# Designing a minibinder against a Streptomycetaceae acyl carrier protein

Target, acyl carrier protein from Streptomycetaceae: MTRFDETISMVADAFAETLGTTDIDSETGFFDLGADSTTIVRFAFRLRKHWPDLRTVDVFSHPTVAELSAYLTMASPESPGKPLIRSSPADSRADLRADER

Starting binder: PSLDEIIDMLLSRFESLLERVPDKNERIAYEAFKEIRRQAETDEEKRIAIKMLRPELLGFMKDHGIPQ

Modelled complex:
Amino acid sequence: MTRFDETISMVADAFAETLGTTDIDSETGFFDLGADSTTIVRFAFRLRKHWPDLRTVDVFSHPTVAELSAYLTMASPESPGKPLIRSSPADSRADLRADER
Amino acid sequence: PSLDEIIDMLLSRFESLLERVPDKNERIAYEAFKEIRRQAETDEEKRIAIKMLRPELLGFMKDHGIPQ
Repeated sequence: MTRFDETISMVADAFAETLGTTDIDSETGFFDLGADSTTIVRFAFRLRKHWPDLRTVDVFSHPTVAELSAYLTMASPESPGKPLIRSSPADSRADLRADER
Repeated sequence: PSLDEIIDMLLSRFESLLERVPDKNERIAYEAFKEIRRQAETDEEKRIAIKMLRPELLGFMKDHGIPQ
């Protein structure tokens, strides 16, 4: 199993647990899966167990399990002491819809 | 200070930053934290909010070159 596949499983499990459901489609937007904004914060908090530098804005910027997992796989340090590597705020936020909460 | 007071201080700071530096995703995050403040009933929920608010504020300031 690749690092990406492991990350997808961890992210999907965390989101499913936060929402109280099973079987999360990895390409469906979190809000389309039934999350509200408080769900997103609680979900991010769970993920910080594995990615301590994760911010809530990172989840909003990568709003599917697949996109967030790709971000976390690419940005995650493979060695102790490396921080998450973030894109510029403008680049990371360009794709959000204006009418999201 | 109480957990409520800490959350309110962090939210006030967040709002002040957004007045200076408009940022759509940080606005969305701020509104989420306000809703959590309204909904939180237990100290555990409030401590979670604080643990998420602090790094969000620090990250927002760092992203825009704003000193702590």

All structures and binding effects described here, however plausible, are computed rather than measured.

## Side chains along binder helices 2 and 3

Problem: What does Ala29Leu, in binder helix 2, do to the starting design?

Solution: Predicted affinity is lower, so alanine stays. Binder Ala29 rests against target Phe60, whereas the leucine meets target Ser37 and the binder sits in a different orientation. Leucine probably reaches too far to fit beside the aromatic ring.

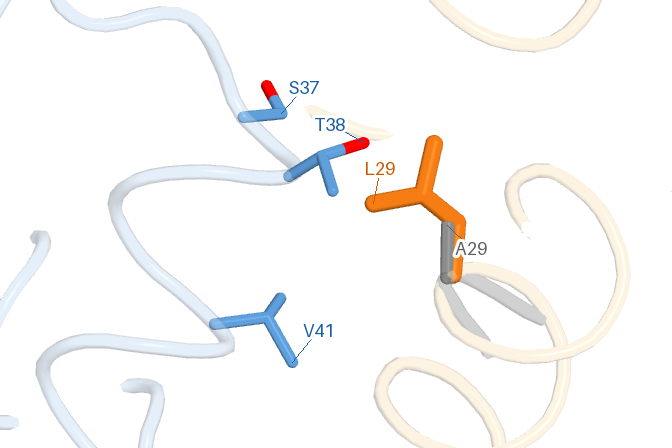
Ala29Leu near target Ser37, Thr38 and Val41, with the old binder overlaid on the new placement, the old side chain gray, the new one orange and target residues blue. These views use one predicted model apiece and draw its polar contacts as dashes; a bond that most other predictions lack is treated as absent in the text.

Problem: How does Lys51Glu, a charge reversal in helix 3, fare?

Solution: It ranks higher and becomes the best design so far. Both side chains lie against target Phe45, and binder Phe33 gains contact with target Thr56. No new salt bridge appears, but an acid may better suit a target surface carrying Arg42 and Arg48.

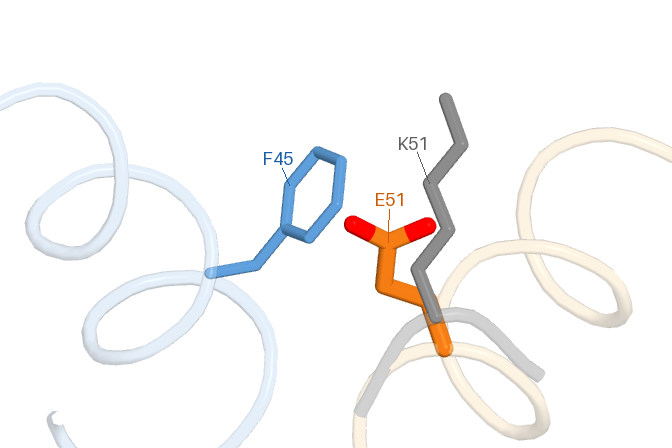
Lys51Glu beside target Phe45.

Problem: What happens when Glu45Gln removes a charge from helix 3?

Solution: The ranking is essentially unchanged, and the mutation is not kept. Neither side chain touches the target consistently, which probably explains the indifference.

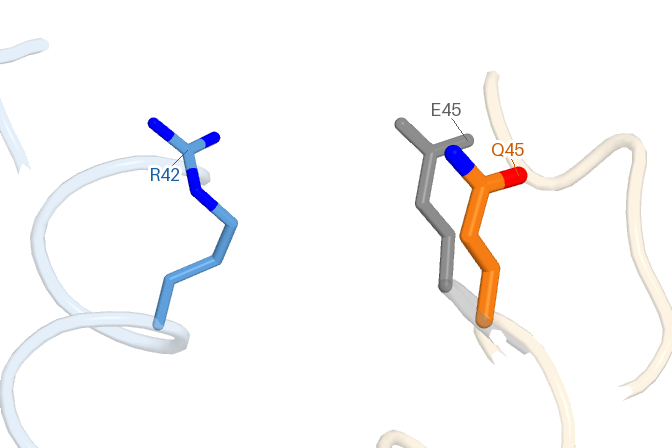
Glu45Gln with target Arg42.

Problem: What is the effect of Glu56Trp, farther along helix 3?

Solution: The predicted loss is large, and glutamate stays. Binder Glu56 forms a salt bridge with target Arg55 and hydrogen bonds to the backbone of target Thr56 and Val57. Tryptophan is bulky and cannot accept those bonds as a carboxylate does. The mutant has no reliable modelled placement, suggesting that an anchor has been removed.

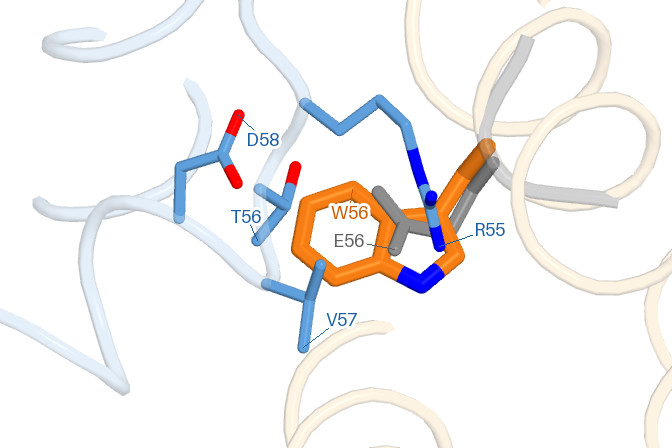
Glu56Trp overlaid on the earlier design's placement, with target Arg55, Thr56, Val57 and Asp58.

Problem: How does Ile36Val + Glu51Asp + Glu56Leu, spanning both helices, compare?

Solution: The calculation strongly disfavors it, and none of the mutations is retained. Valine shortens the side chain facing target Thr38 and Val41, aspartate shortens the one on target Phe45, and leucine removes the acid paired with target Arg55. The new contacts are unknown because the binder cannot be placed with confidence. Losing Glu56 is a plausible cause, but this mutant does not isolate it.

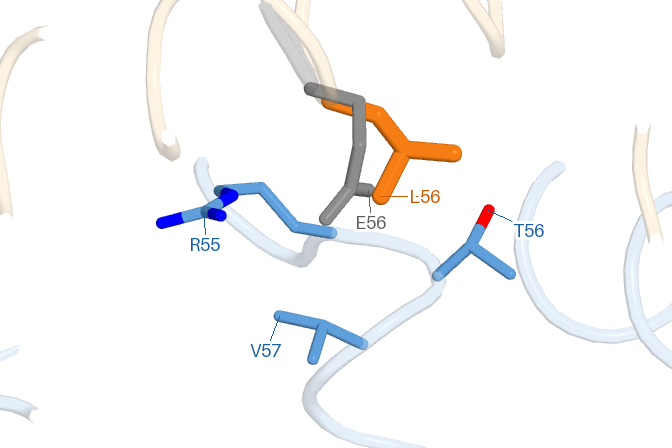
Glu56Leu overlaid on the earlier design's placement, with target Arg55, Thr56 and Val57.

## Around target Arg55, Val57 and Phe60

Problem: What comes of Glu26Phe, early in helix 2?

Solution: Predicted affinity is about the same, so Glu26 remains. Phenylalanine keeps the contact with target Val57 but gives up the salt bridge to target Arg55. The binder shifts, with its Ala29 moving from target Phe60 to Thr56, among other changes. This bridge seems dispensable, or the new contacts make up for it.

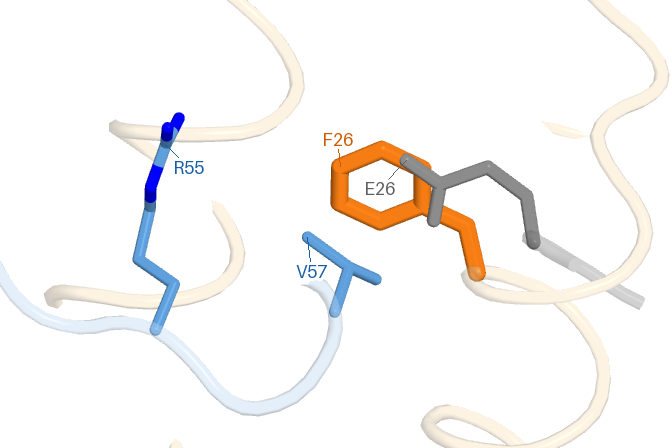
Glu26Phe with target Arg55 and Val57.

Problem: Where does Glu56Tyr, in helix 3, rank?

Solution: Far lower than the best design so far, which keeps its glutamate. No dependable bound arrangement emerges. Tyrosine's hydroxyl can form hydrogen bonds, but a large neutral ring apparently cannot replace a carboxylate that engages both target Arg55 and the adjacent backbone.

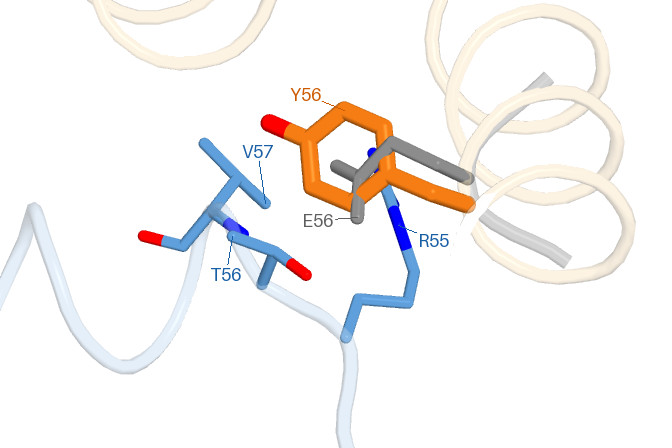
Glu56Tyr overlaid on the earlier design's placement, with target Arg55, Thr56 and Val57.

Problem: How does the design respond to Ala29Val in helix 2?

Solution: The predicted gain is large, and Val29 is carried forward with Glu51. Valine keeps alanine's contact with target Phe60 and also reaches Thr56. As the binder shifts, its Asn25 meets target Val57, its Ala32 meets Thr38 and its Gln39 bonds to Arg42, while other contacts go, including a hydrogen bond to target Ser61. Compact, branched valine seems to fill a space that alanine underfills and leucine overruns.

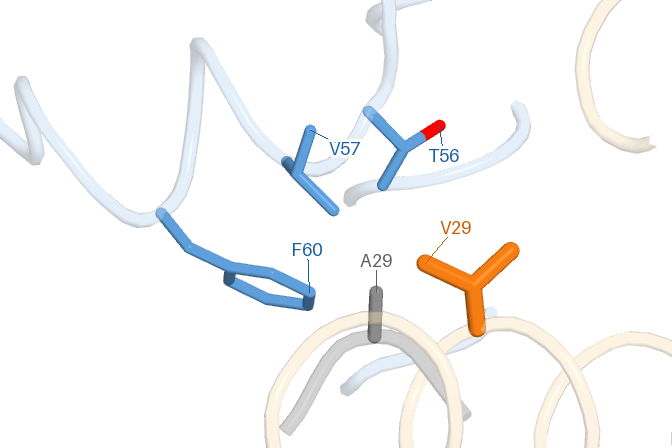
Ala29Val with target Thr56, Val57 and Phe60.

## Target Phe45 and the polar flanks

Problem: What does Glu51Phe do in helix 3?

Solution: Predicted affinity is much lower, and Glu51 stays. The ring touches target Arg48 as well as Phe45, but the binder moves, pulling its Asn25 from target Val57 and Phe60 and its Ala32 from Thr38. Extra bulk here may unseat helix 2, and losing the negative charge may add to the cost.

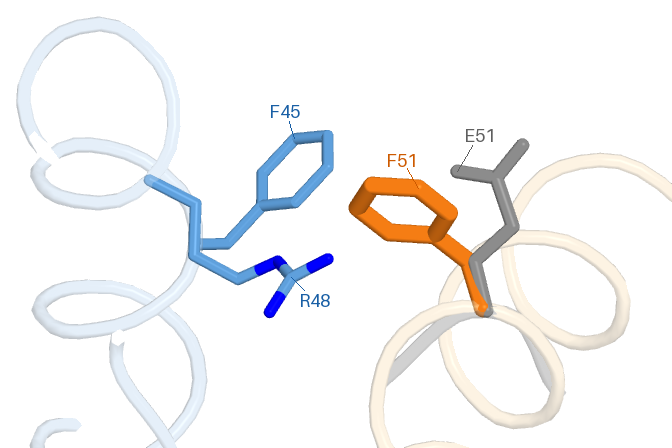
Glu51Phe with target Phe45 and Arg48, the old binder overlaid on the new placement.

Problem: What follows from Asn25Lys, near the start of helix 2?

Solution: The calculation is indifferent, and the mutant is set aside. Like asparagine, lysine lies against target Val57 and Phe60, and it adds a hydrogen bond to target Ser61. Such a bond may bring little when it replaces one to water.

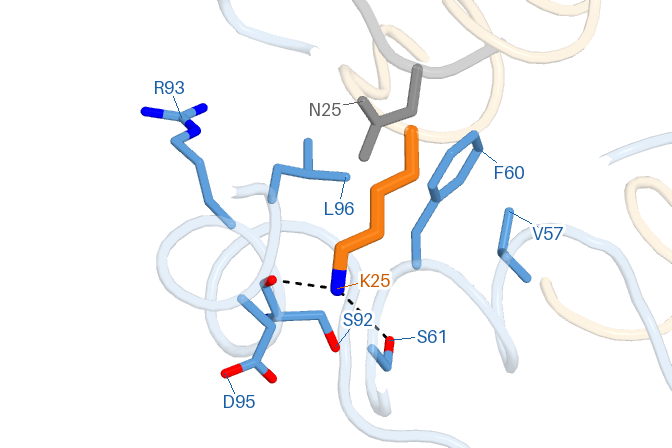
Asn25Lys with target residues including Val57, Phe60, Ser61 and Asp95.

Problem: How does Gly59Glu, in helix 3, turn out?

Solution: It ranks far lower, so glycine is retained. Gly59 only grazes target Arg55, while the glutamate presses against it. Binder Glu56 loses its salt bridge and backbone hydrogen bond to that arginine, and the backbone of binder Met52 loses its bond to target Arg48. The added side chain probably crowds an existing polar network despite its complementary charge.

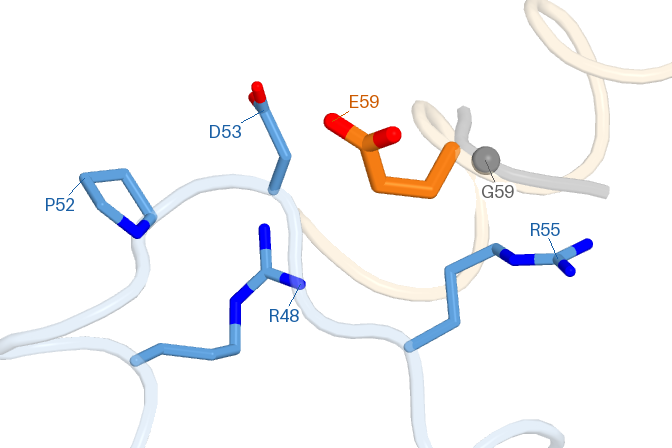
Gly59Glu with target Arg48, Pro52, Asp53 and Arg55.

Problem: What is the result of Asn25Lys + Ile28Arg + Pro55Glu, across helices 2 and 3?

Solution: The combination is favored by the calculation, and all three mutations join the best design so far. Binder Lys25 forms a salt bridge with target Asp95 and hydrogen bonds to Ser61 and the Ser92 backbone. Binder Arg28 keeps isoleucine's contact with target Phe60, reaches Phe31 and Asp99, and bonds to Ser37. Where proline merely brushed target Arg48 and Arg55, binder Glu55 lies on Phe45 and pairs with Arg48.

The binder also shifts, trading some contacts elsewhere. Charge matching on both flanks is a reasonable explanation, but no single mutation can take the credit, and Asn25Lys alone makes no clear difference.

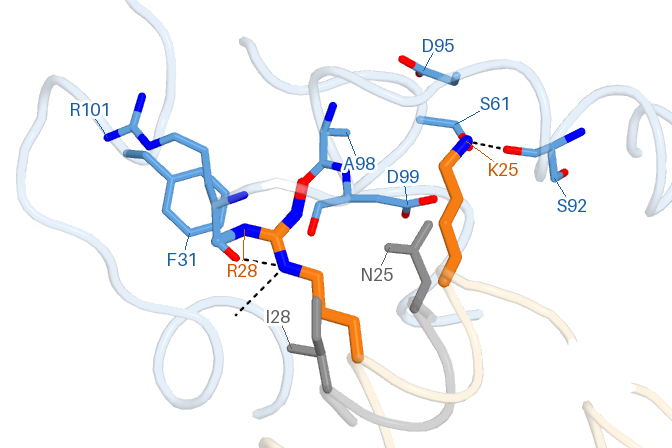
Asn25Lys + Ile28Arg with target residues including Phe31, Ser61, Ser92, Asp95 and Asp99.

## The rim of the interface

Problem: What does Pro22Asp do in the loop before helix 2?

Solution: Predicted affinity holds level, and proline stays. Neither residue has a lasting contact with the target, so the new charge appears to find no partner.

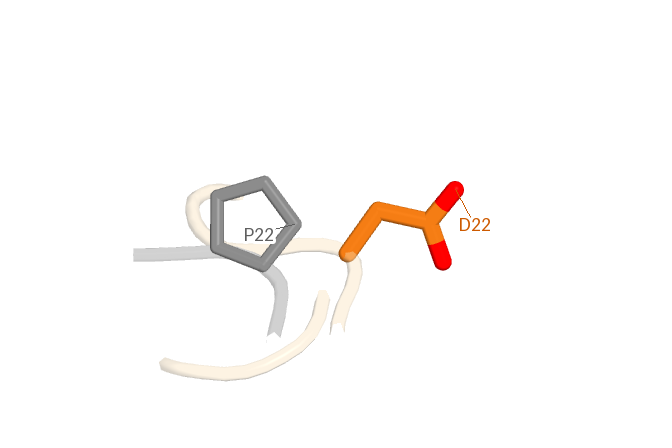
Pro22Asp, with no target residue near enough to draw.

Problem: How does Gln39Ala, late in helix 2, compare?

Solution: It ranks about the same and is not adopted. Alanine loses glutamine's hydrogen bond to target Arg42. Among other changes, binder Ala32 regains target Thr38 and binder Asp63 pairs with target Arg93. The lost bond is probably either minor or offset.

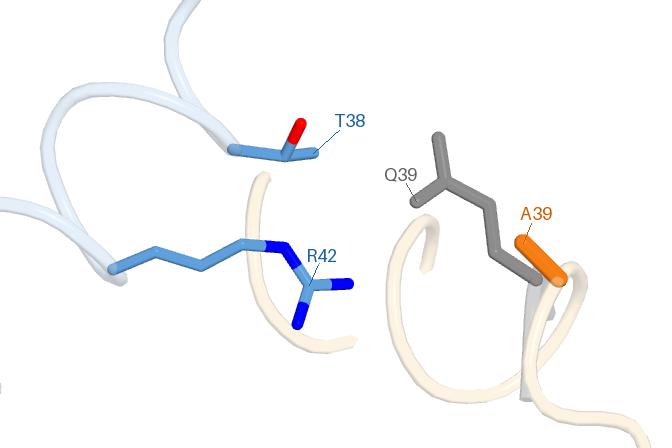
Gln39Ala with target Thr38 and Arg42.

Problem: What about His64Ile, toward the end of helix 3?

Solution: There is no clear predicted gain or loss, so histidine remains. His64 touches target Pro89, while isoleucine finds no stable partner. Hydrogen bonds from binder Arg28 to target Ser37 and from the binder's Gly59 backbone to target Arg55 also vanish, suggesting that these contacts contribute little.

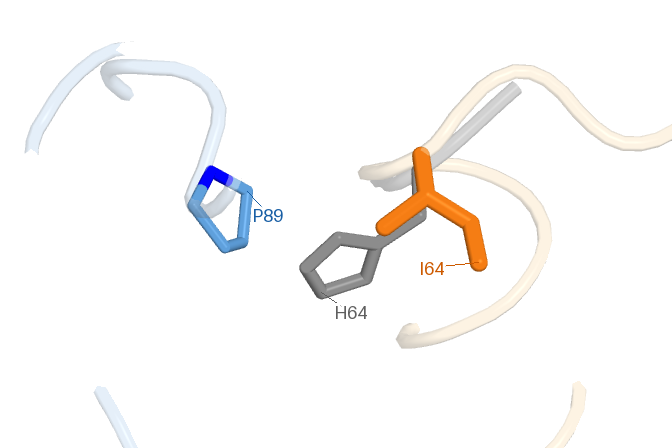
His64Ile with target Pro89.

## The target-facing side of helix 2

Problem: How does Arg28Lys affect the design?

Solution: Predicted affinity hardly moves, and arginine is kept. Lysine still rests on target Phe60 but lacks arginine's contacts with target Phe31, Ser37 and Asp99. A long, positively charged side chain beside Phe60 may be sufficient.

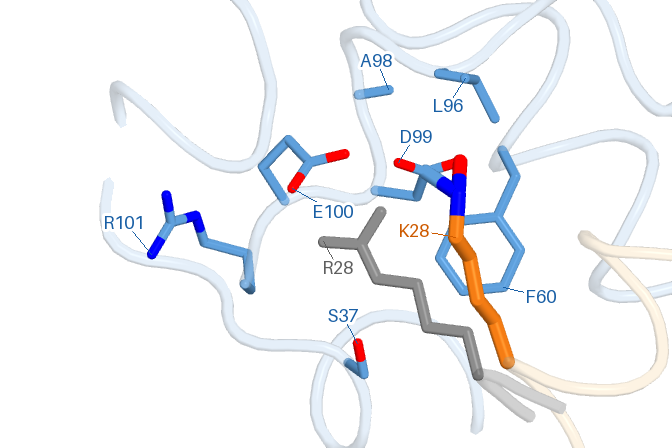
Arg28Lys with target residues including Ser37, Phe60 and Asp99.

Problem: What does Ile36Ser change?

Solution: The mutant is disfavored by the calculation, so isoleucine stays. Binder Ile36 covers target Thr38 and Val41, while serine reaches only Thr38. Other contacts rearrange, with binder Lys25 losing its hydrogen bond to target Ser61. A small polar side chain probably leaves the hydrophobic Val41 poorly covered.

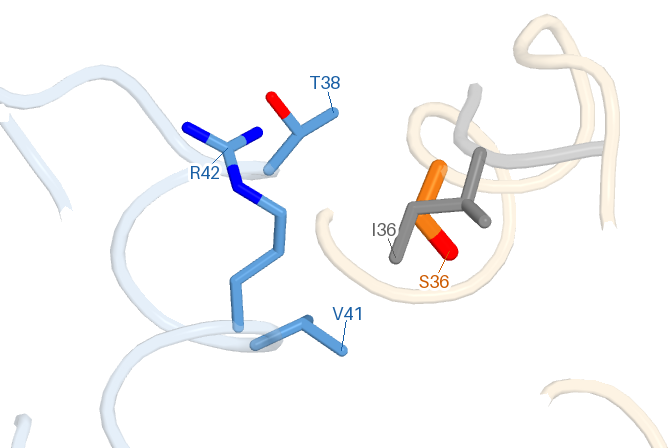
Ile36Ser with target Thr38, Val41 and Arg42.

## The interface as a whole

The overall best design carries Asn25Lys + Ile28Arg + Ala29Val + Lys51Glu + Pro55Glu, and its predicted affinity is far higher than that of the start.

Final binder: PSLDEIIDMLLSRFESLLERVPDKKERRVYEAFKEIRRQAETDEEKRIAIEMLREELLGFMKDHGIPQ

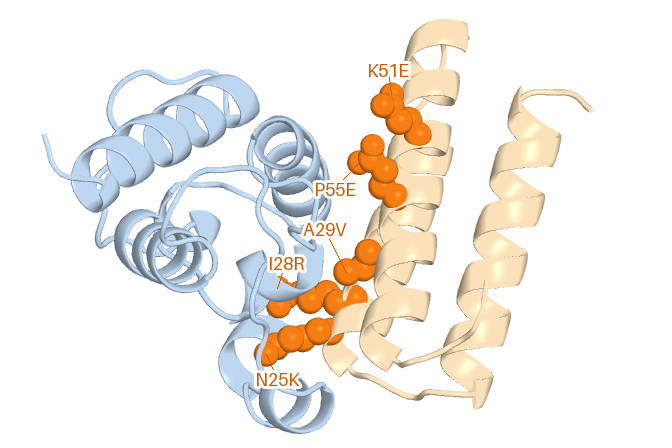
The final complex, with the target pale blue, the binder pale orange and side chains that differ from the start as orange spheres.

The predictions favor a binder with closely fitted hydrophobic side chains on helix 2: valine at position 29 against target Thr56 and Phe60, and isoleucine at 36 over target Thr38 and Val41. On helix 3, they favor glutamate at 56 to engage target Arg48, Arg55 and Thr56, glutamate at 51 beside target Phe45, and glycine at 59, which seems to leave room for Arg55. Positive side chains at binder positions 25 and 28, near target Asp95 and Asp99, are favored as a group with glutamate at 55, near target Arg48.

The calculation argues against leucine at binder position 29, serine at 36, phenylalanine or lysine at 51, aromatic rings at 56 and glutamate at 59. The mutations tried at 22, 26, 39, 45 and 64 make little predicted difference. Added bulk or charge appears to be favored only where it fits without displacing the central contacts.